A binder at this site must cover a surface that mixes greasy side chains, charged groups and exposed backbone. Burying the greasy parts is generally favorable, but each polar group stripped of water needs a new partner. The target is a glyoxalase/bleomycin resistance protein/dioxygenase superfamily protein from Sphingobium sp. AEW013, and the binder is an 84-residue minibinder. All structures and binding effects here are computed, not measured.

Target sequence: MSGGTLPLDGLYQLGFTTHDIDCAKQVLGERYGLTRWRDRSNGLKMTTAHAYAGESMIEIIQPGPEGHIIYLEHMPLGDGVIRLHHLGRRIADQAAWDGLQRGIETSGLDVPMGGVVMNGDLHYAYVDTRADLGIFSEYVWCRGAAKSLYDDVPQNLGQ

Starting binder: KKKRQLRVQFFDDDDDDDVVFRNIQHGGYVFNIKREKLDDGDYLYTLEIRRAGSSPSTTYELIQDEDESDSEIRDELNELIEEQ

Co-folded model of the target and the binder:
């Protein structure tokens, strides 16, 4: 029997959108002490930066011209520099992932982005929980090589 | 009908022959999209559609040949999704 629910545990990431990632880094550095970043660019899709603040990983996403709609529809308003876009949550194993899928289907909420990459090692889904939570919920299940995906993200706490 | 913004996009690192998008959910339906490279260099896209919470599904197949761009096939897939 289905009747699954959406998890609220496993929080590991706060994801933000920005129109200008350099400005976002400046705000996060000057006001919040996040001065060390891992930077990535994915051509026309997005530019990203990652930083640990203790146990929480901060992700900044600047969508490119071909950026995904889930980012483009949840951008900073007015003069805002950054906007919280999603909470990232880890899913521990296959059984928990299967339970998540039952919960998603029961919820009736949109899942505008999701899939399997890294040769099956990374499973991910964005659930549009904005009506309930104000932001998207990103669920990830990491296996194999994907378990080390963020090991090289710099830590800002205690530095 | 107005064109709708793409709700399903592919990752940009698609050097892999097979790419799988799973459990896209929209309008009470669940979509699974698989891309497979064919022997002749074309790509086969398989779009599986079912109602959320239900087992029976319908499958659509699309071929992307060298004359069709990634953005064009993506638009066709999203049109099918939005028409449900």

Mutations always refer to the binder, and target residues are labelled as such. The starting design is the first running best.

## Trial 1

Problem: Do the loop mutations R7M, Q9R and D12E make the binder stick better?

Solution: No, predicted binding is far worse, and the running best stays. Q9 originally rests against target H68, while R7 and D12 only graze the surface. The variant cannot be placed reliably, so its contacts offer no explanation.

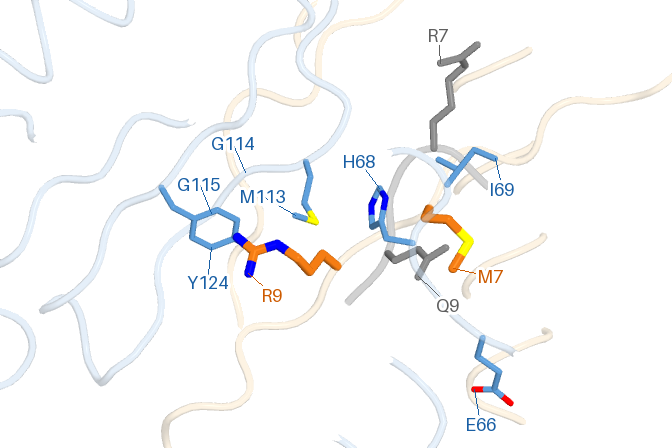
Q9R and R7M near target E66, H68 and I69, overlaid on the earlier pose, with old side chains gray, new ones orange and target residues blue. In every panel, a dashed line is a polar contact in that particular model; only those that persist from model to model count as bonds in the text.

## Trial 2

Problem: Would dropping D14V, F21T and N23T mean missing a better binder?

Solution: Yes, predicted binding improves, and this becomes the running best. The pose shifts. In the first strand, F21 only brushes the target, whereas T21 pairs its backbone with target V116. T23 trades asparagine's hydrogen bond to target Q101 for backbone pairing with target G114. Threonine favors strands, which may help this alignment. Loop position 14 makes no lasting contact before or after.

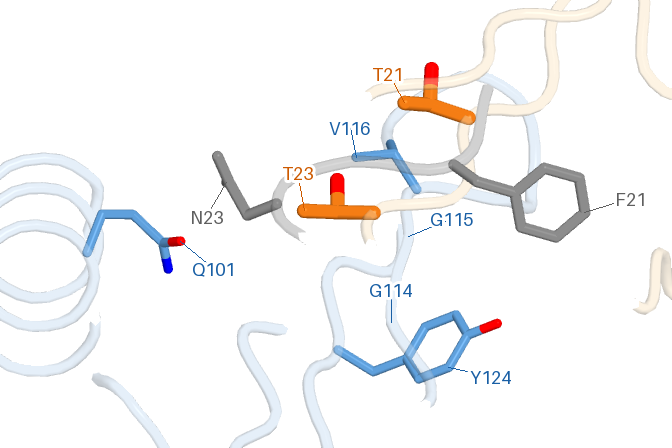
N23T and F21T beside target Q101, G114 and V116.

## Trial 3

Problem: Would Q5S, F11Q, V20I and Q25L tighten or loosen the grip?

Solution: They are predicted to loosen it greatly and are set aside. No dependable pose emerges. Strand residue Q25 hydrogen-bonds to the backbone of target I104 and L109, which leucine's side chain cannot do. The other replaced residues have little contact to lose, making Q25L a suspect, though an unproven one.

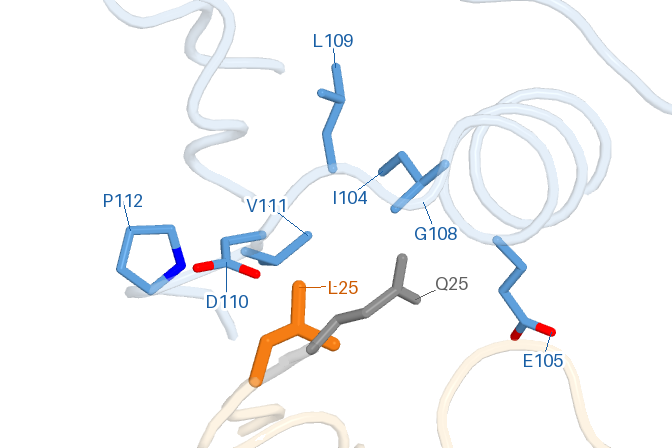
Q25L, overlaid on the earlier pose, near target I104, L109 and V111.

## Trial 4

Problem: Do Q5K and R22L help the binder hold on?

Solution: Yes, predicted binding improves, giving a new running best. Position 5 skims target I69 either way. In the strand, R22 hydrogen-bonds to target H68 and the G114 backbone, while L22 only lightly meets target G114, G115 and Y124. Leucine may cost less to shield from water, but the contacts do not clearly explain the gain.

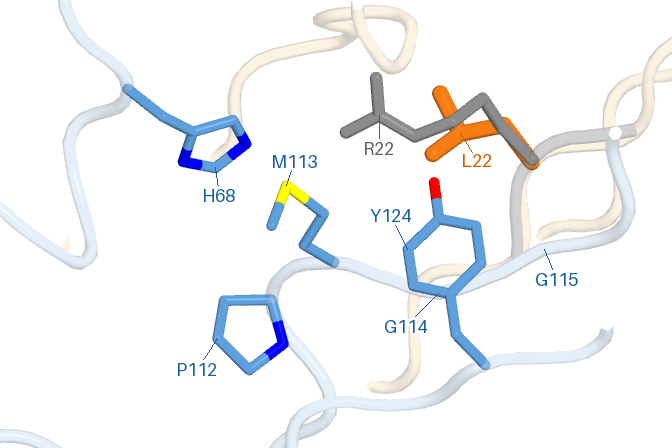
R22L beside target H68, G114, G115 and Y124.

## Trial 5

Problem: Would skipping F11E, D12M, D18Y and T21S sacrifice a better binder?

Solution: No, predicted binding is about the same, so the running best stays. E11 leaves phenylalanine's contacts with target V117 and Y124 for target K45, and M12 loses aspartate's salt bridge to that lysine. Y18 adds contact with target V117 and M118, and S21 keeps the backbone pairing with target V116. Gains and losses may cancel.

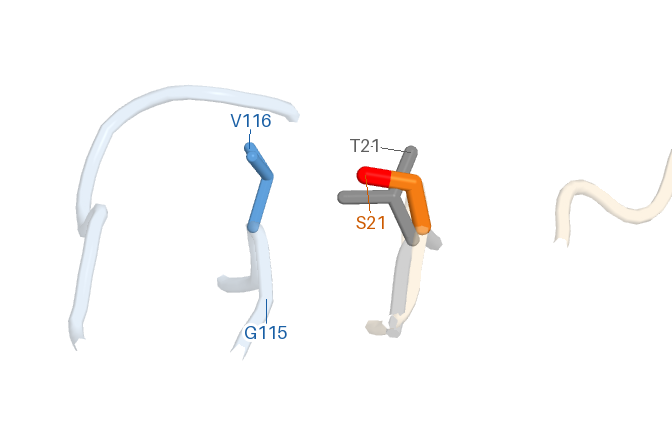
T21S beside target G115 and V116.

## Trial 6

Problem: Is the grip tighter or looser with K5E, F11Q and L22W?

Solution: Likely neither, by prediction, and the running best stays. Q11 replaces nonpolar contact with target V117 and Y124 by a hydrogen bond to Y124, perhaps a fair exchange. E5 drifts from target I69, and W22, despite its bulk, engages no more than leucine.

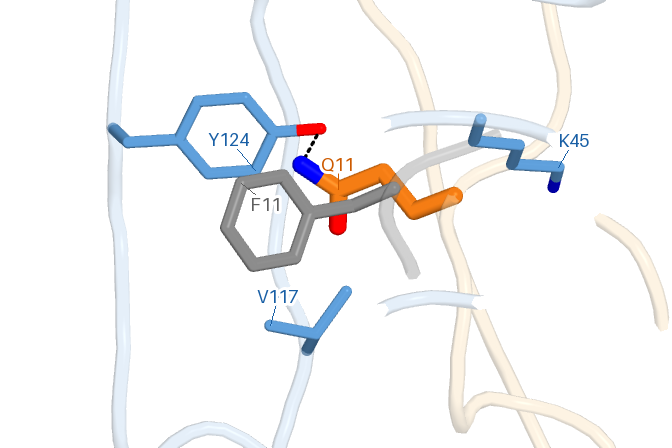
F11Q near target K45, V117 and Y124.

## Trial 7

Problem: Do R4Q, T21S, I24V and R50A strengthen binding?

Solution: No, predicted binding falls sharply, and they are discarded. Loop residue R4 forms salt bridges with target E73, D110 and D128, and R50, in the third strand, with target E105. Neutral replacements cannot supply that attraction. This may matter, but the variant has no trustworthy pose to show it.

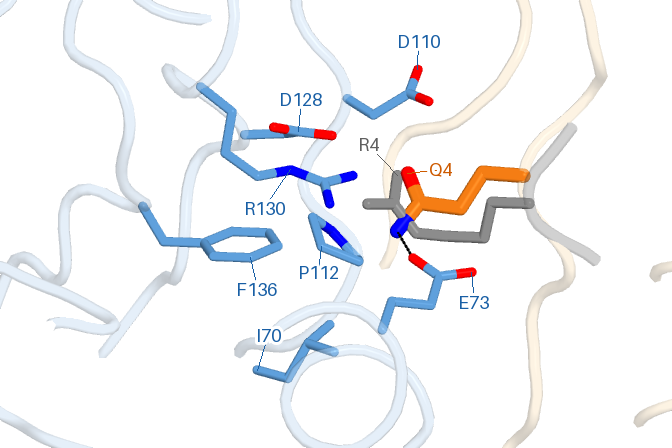
R4Q near target E73, D110, D128 and R130.

## Trial 8

Problem: Would leaving out F10W, I24T, V30K and G53S forfeit an improvement?

Solution: No, predicted binding declines, and the running best stays. V30, in the second strand, leans on target E105, and the backbone of loop residue G53 hydrogen-bonds to it. Both contacts vanish, even though lysine could in principle pair with glutamate. T24 settles against target P112, apparently too little to compensate, and W10 remains peripheral.

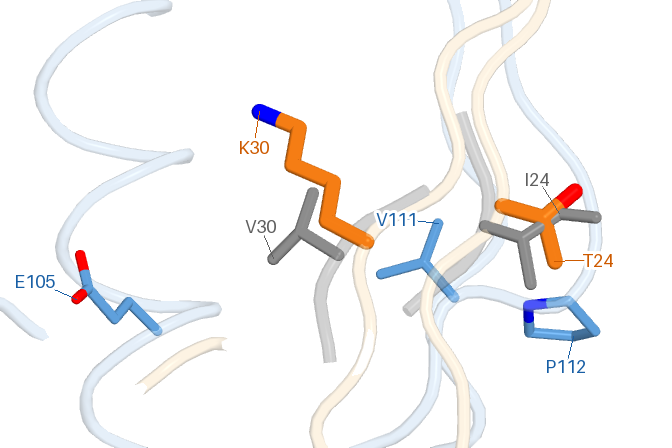
I24T and V30K near target E105, V111 and P112.

## Trial 9

Problem: Would D12Y and T21I tighten or loosen the hold?

Solution: They are predicted to tighten it and join the running best. Position 12 gives up its salt bridge with target K45 and lays a tyrosine against target V117, L122 and Y124. Covering this hydrophobic patch plausibly outweighs an exposed ion pair. I21 keeps the backbone pairing with target V116 and swaps a hydrogen bond for nonpolar contact, so it may share the credit.

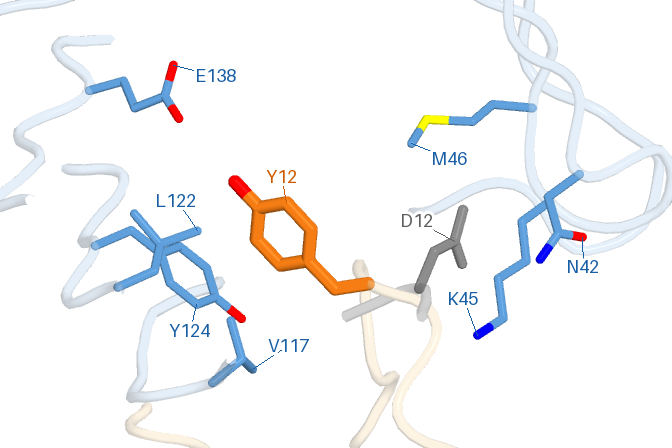
D12Y among target K45, V117, L122 and Y124.

## Trial 10

Problem: Does the binder stick better with F11M, V20A, I21T and Q25R?

Solution: Yes, predicted binding improves, and all are carried forward. R25 loses glutamine's hydrogen bonds to the target I104 and L109 backbone but keeps its pairing with target V111. Its long chain lies along target I104, D110 and V111, and its charge meets target E105, replacing the bridge from R50.

Flexible M11 keeps phenylalanine's contacts with target M46 and M113, exchanging target Y71 for H68. T21 regains its extra hydrogen bond to target V116, while A20 stays marginal. Binder L6 also pairs its backbone with target I69. No single mutation can claim the gain.

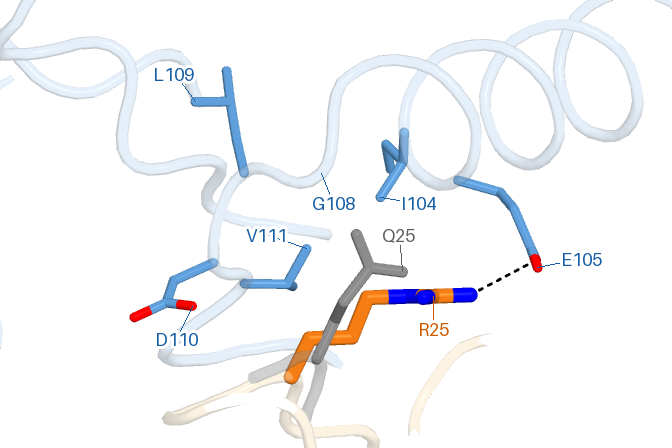
Q25R beside target I104, E105, D110 and V111.

## Trial 11

Problem: Would passing over M11F and Y12W mean missing a better binder?

Solution: No, predicted binding weakens, and the running best stays. F11 trades target H68 for Y71, and W12 keeps tyrosine's partners while also reaching target L149. The contacts do not explain the decline, though the bulkier pair may fit less comfortably.

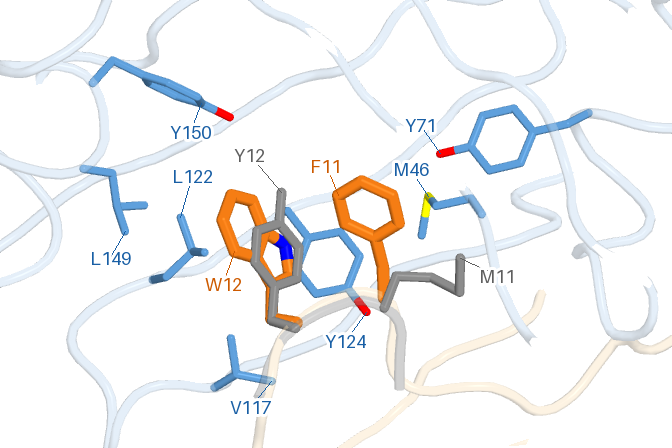
M11F and Y12W near target M46, Y71, V117, L122 and Y124.

## Trial 12

Problem: Do T21V and R74L tighten or loosen the grip?

Solution: They loosen it in the prediction and are not kept. V21 preserves backbone pairing with target V116 but lacks threonine's hydrogen-bonding hydroxyl. Helix residue R74 loses its salt bridge to target E66 on becoming leucine, and binder K5 and L6 release target I69. Since isoleucine at 21 appears in an earlier improvement, the lost bridge and loop contacts may matter more.

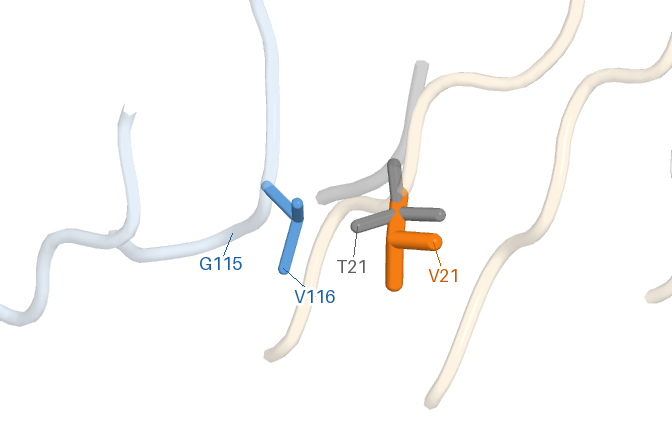
T21V beside target G115 and V116.

## Trial 13

Problem: Do I24R and H26R improve binding?

Solution: No, predicted binding is far worse, and the running best stays. R24 retains contact with target P112 and gains a salt bridge to target D110, while R26 loses histidine's faint contact there. The pose shifts, however: binder 21 now pairs with target G114, and the K5 and L6 contacts disappear. The new bridge seems poor compensation for a slipped strand.

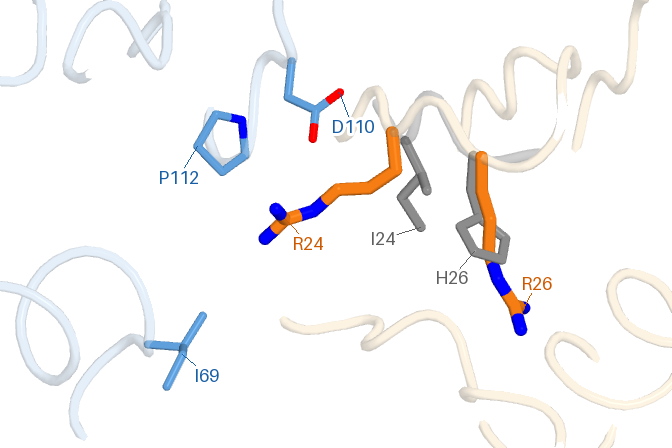
I24R and H26R near target D110 and P112, with the old binder overlaid on the new pose.

## Trial 14

Problem: Would dropping K5F, L22I and R25G cost us a better binder?

Solution: No, predicted binding declines, so they are dropped. G25 still pairs with the target V111 backbone but has no side chain to cover target I104 or reach E105. F5 moves from target I69 to E73, and I22 remains loosely engaged. Losses at both positions 5 and 25 could contribute.

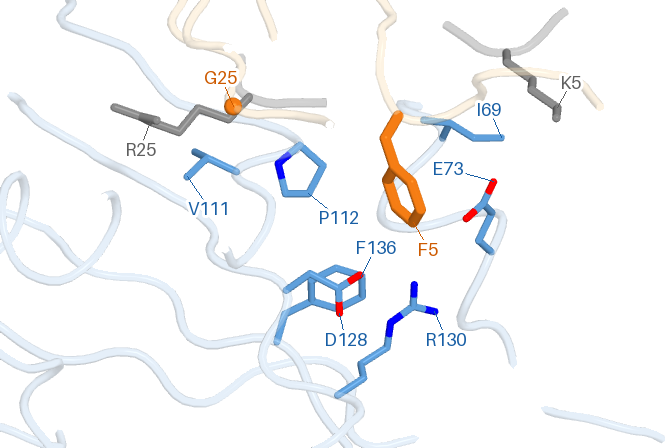
R25G and K5F near target I69, E73 and V111.

## Trial 15

Problem: Would L6I, F10W, D17K and L22E tighten or loosen the hold?

Solution: They are predicted to loosen it greatly, and the running best stays. I6 loses leucine's contacts with target E66 and I69. W10 loses the hydrogen bond to target K45 and contact with target V117. K17 abandons aspartate's hydrogen bonds to the target M118 and N119 backbone, while E22 gains no partner for its charge. The loop appears to come loose along its length.

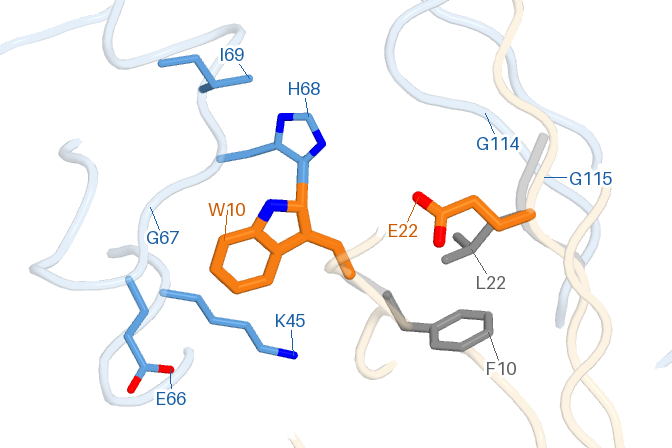
F10W and L22E near target K45, G114 and G115.

## Trial 16

Problem: Do R7F, D16T, T21V and I24W make the binder stick better?

Solution: No, predicted binding is worse, and none is kept. F7 loses the backbone hydrogen bond to target H68 and contact with target I69, and T16 loses its backbone bond to target N119. V21 again lacks the hydroxyl for target V116, and W24 simply takes isoleucine's place against target P112. Lost polar contacts plausibly account for the decline.

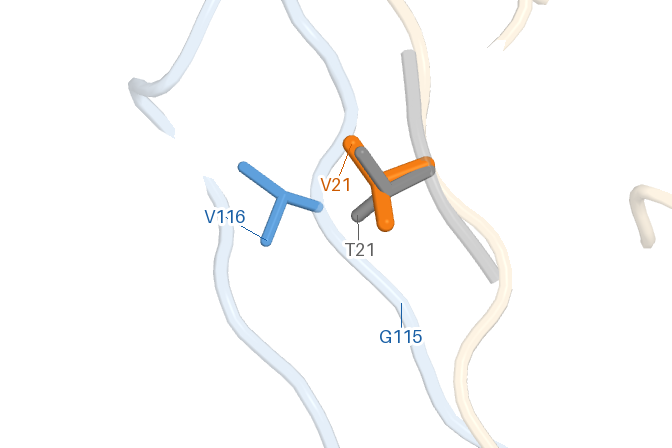
T21V next to target G115 and V116.

## Trial 17

Problem: Would omitting V19S, A20M, L22I and R25Q mean missing a better binder?

Solution: No, predicted binding falls steeply, and the running best stays. Q25 recovers its hydrogen bonds to the target I104 and L109 backbone but gives up the E105 salt bridge. The other mutated strand positions remain marginal, while binder K5 and L6 lose their hold on target I69. Glutamine serves in earlier running bests, so it may not explain so large a fall by itself.

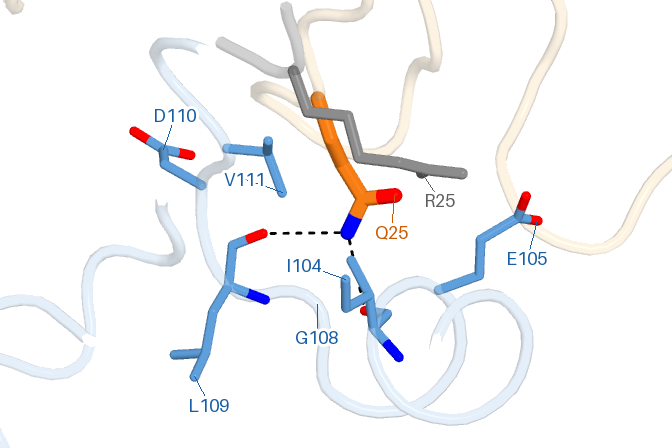
R25Q beside target I104, E105, L109 and V111.

## What this target wants

The overall best is the design from trial 10, predicted to bind far better than the start, with a confidently modelled interface. It carries Q5K, F11M, D12Y, D14V, V20A, F21T, R22L, N23T and Q25R.

Final binder: KKKRKLRVQFMYDVDDDDVATLTIRHGGYVFNIKREKLDDGDYLYTLEIRRAGSSPSTTYELIQDEDESDSEIRDELNELIEEQ

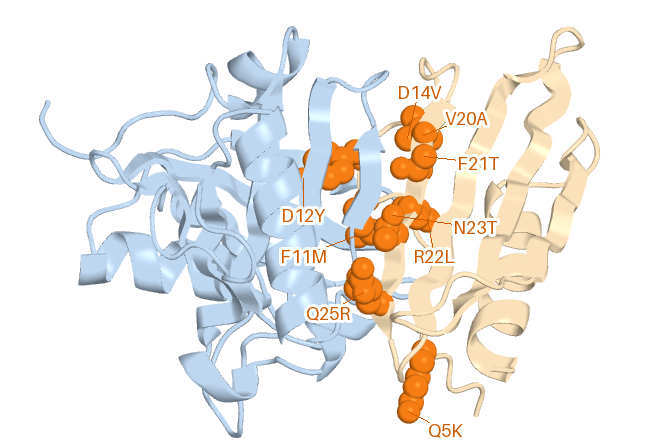
The final complex, with the target pale blue, the binder pale orange and side chains that differ from the start as orange spheres.

The predictions favor a strand whose backbone at 21, 23 and 25 pairs with target V116, G114 and V111. Threonine suits 21 and 23, though isoleucine is also accommodated at 21. Arginine at 25 offers both nonpolar contact and a charge for target E105.

In the loop, they favor methionine at 11 against target M46 and M113, and tyrosine at 12 over target V117, L122 and Y124. K5, L6 and R7 hold the region around target H68 and I69, F10 rests on target V117, and D17 bonds to the target M118 and N119 backbone. From the helix, R74 pairs with target E66.

The predictions disfavor extra bulk at 10 to 12, stripping the side chain from 25, and added charges that come with a slipped strand or a released loop. Because mutations are always tested together, these preferences remain inferences about each position.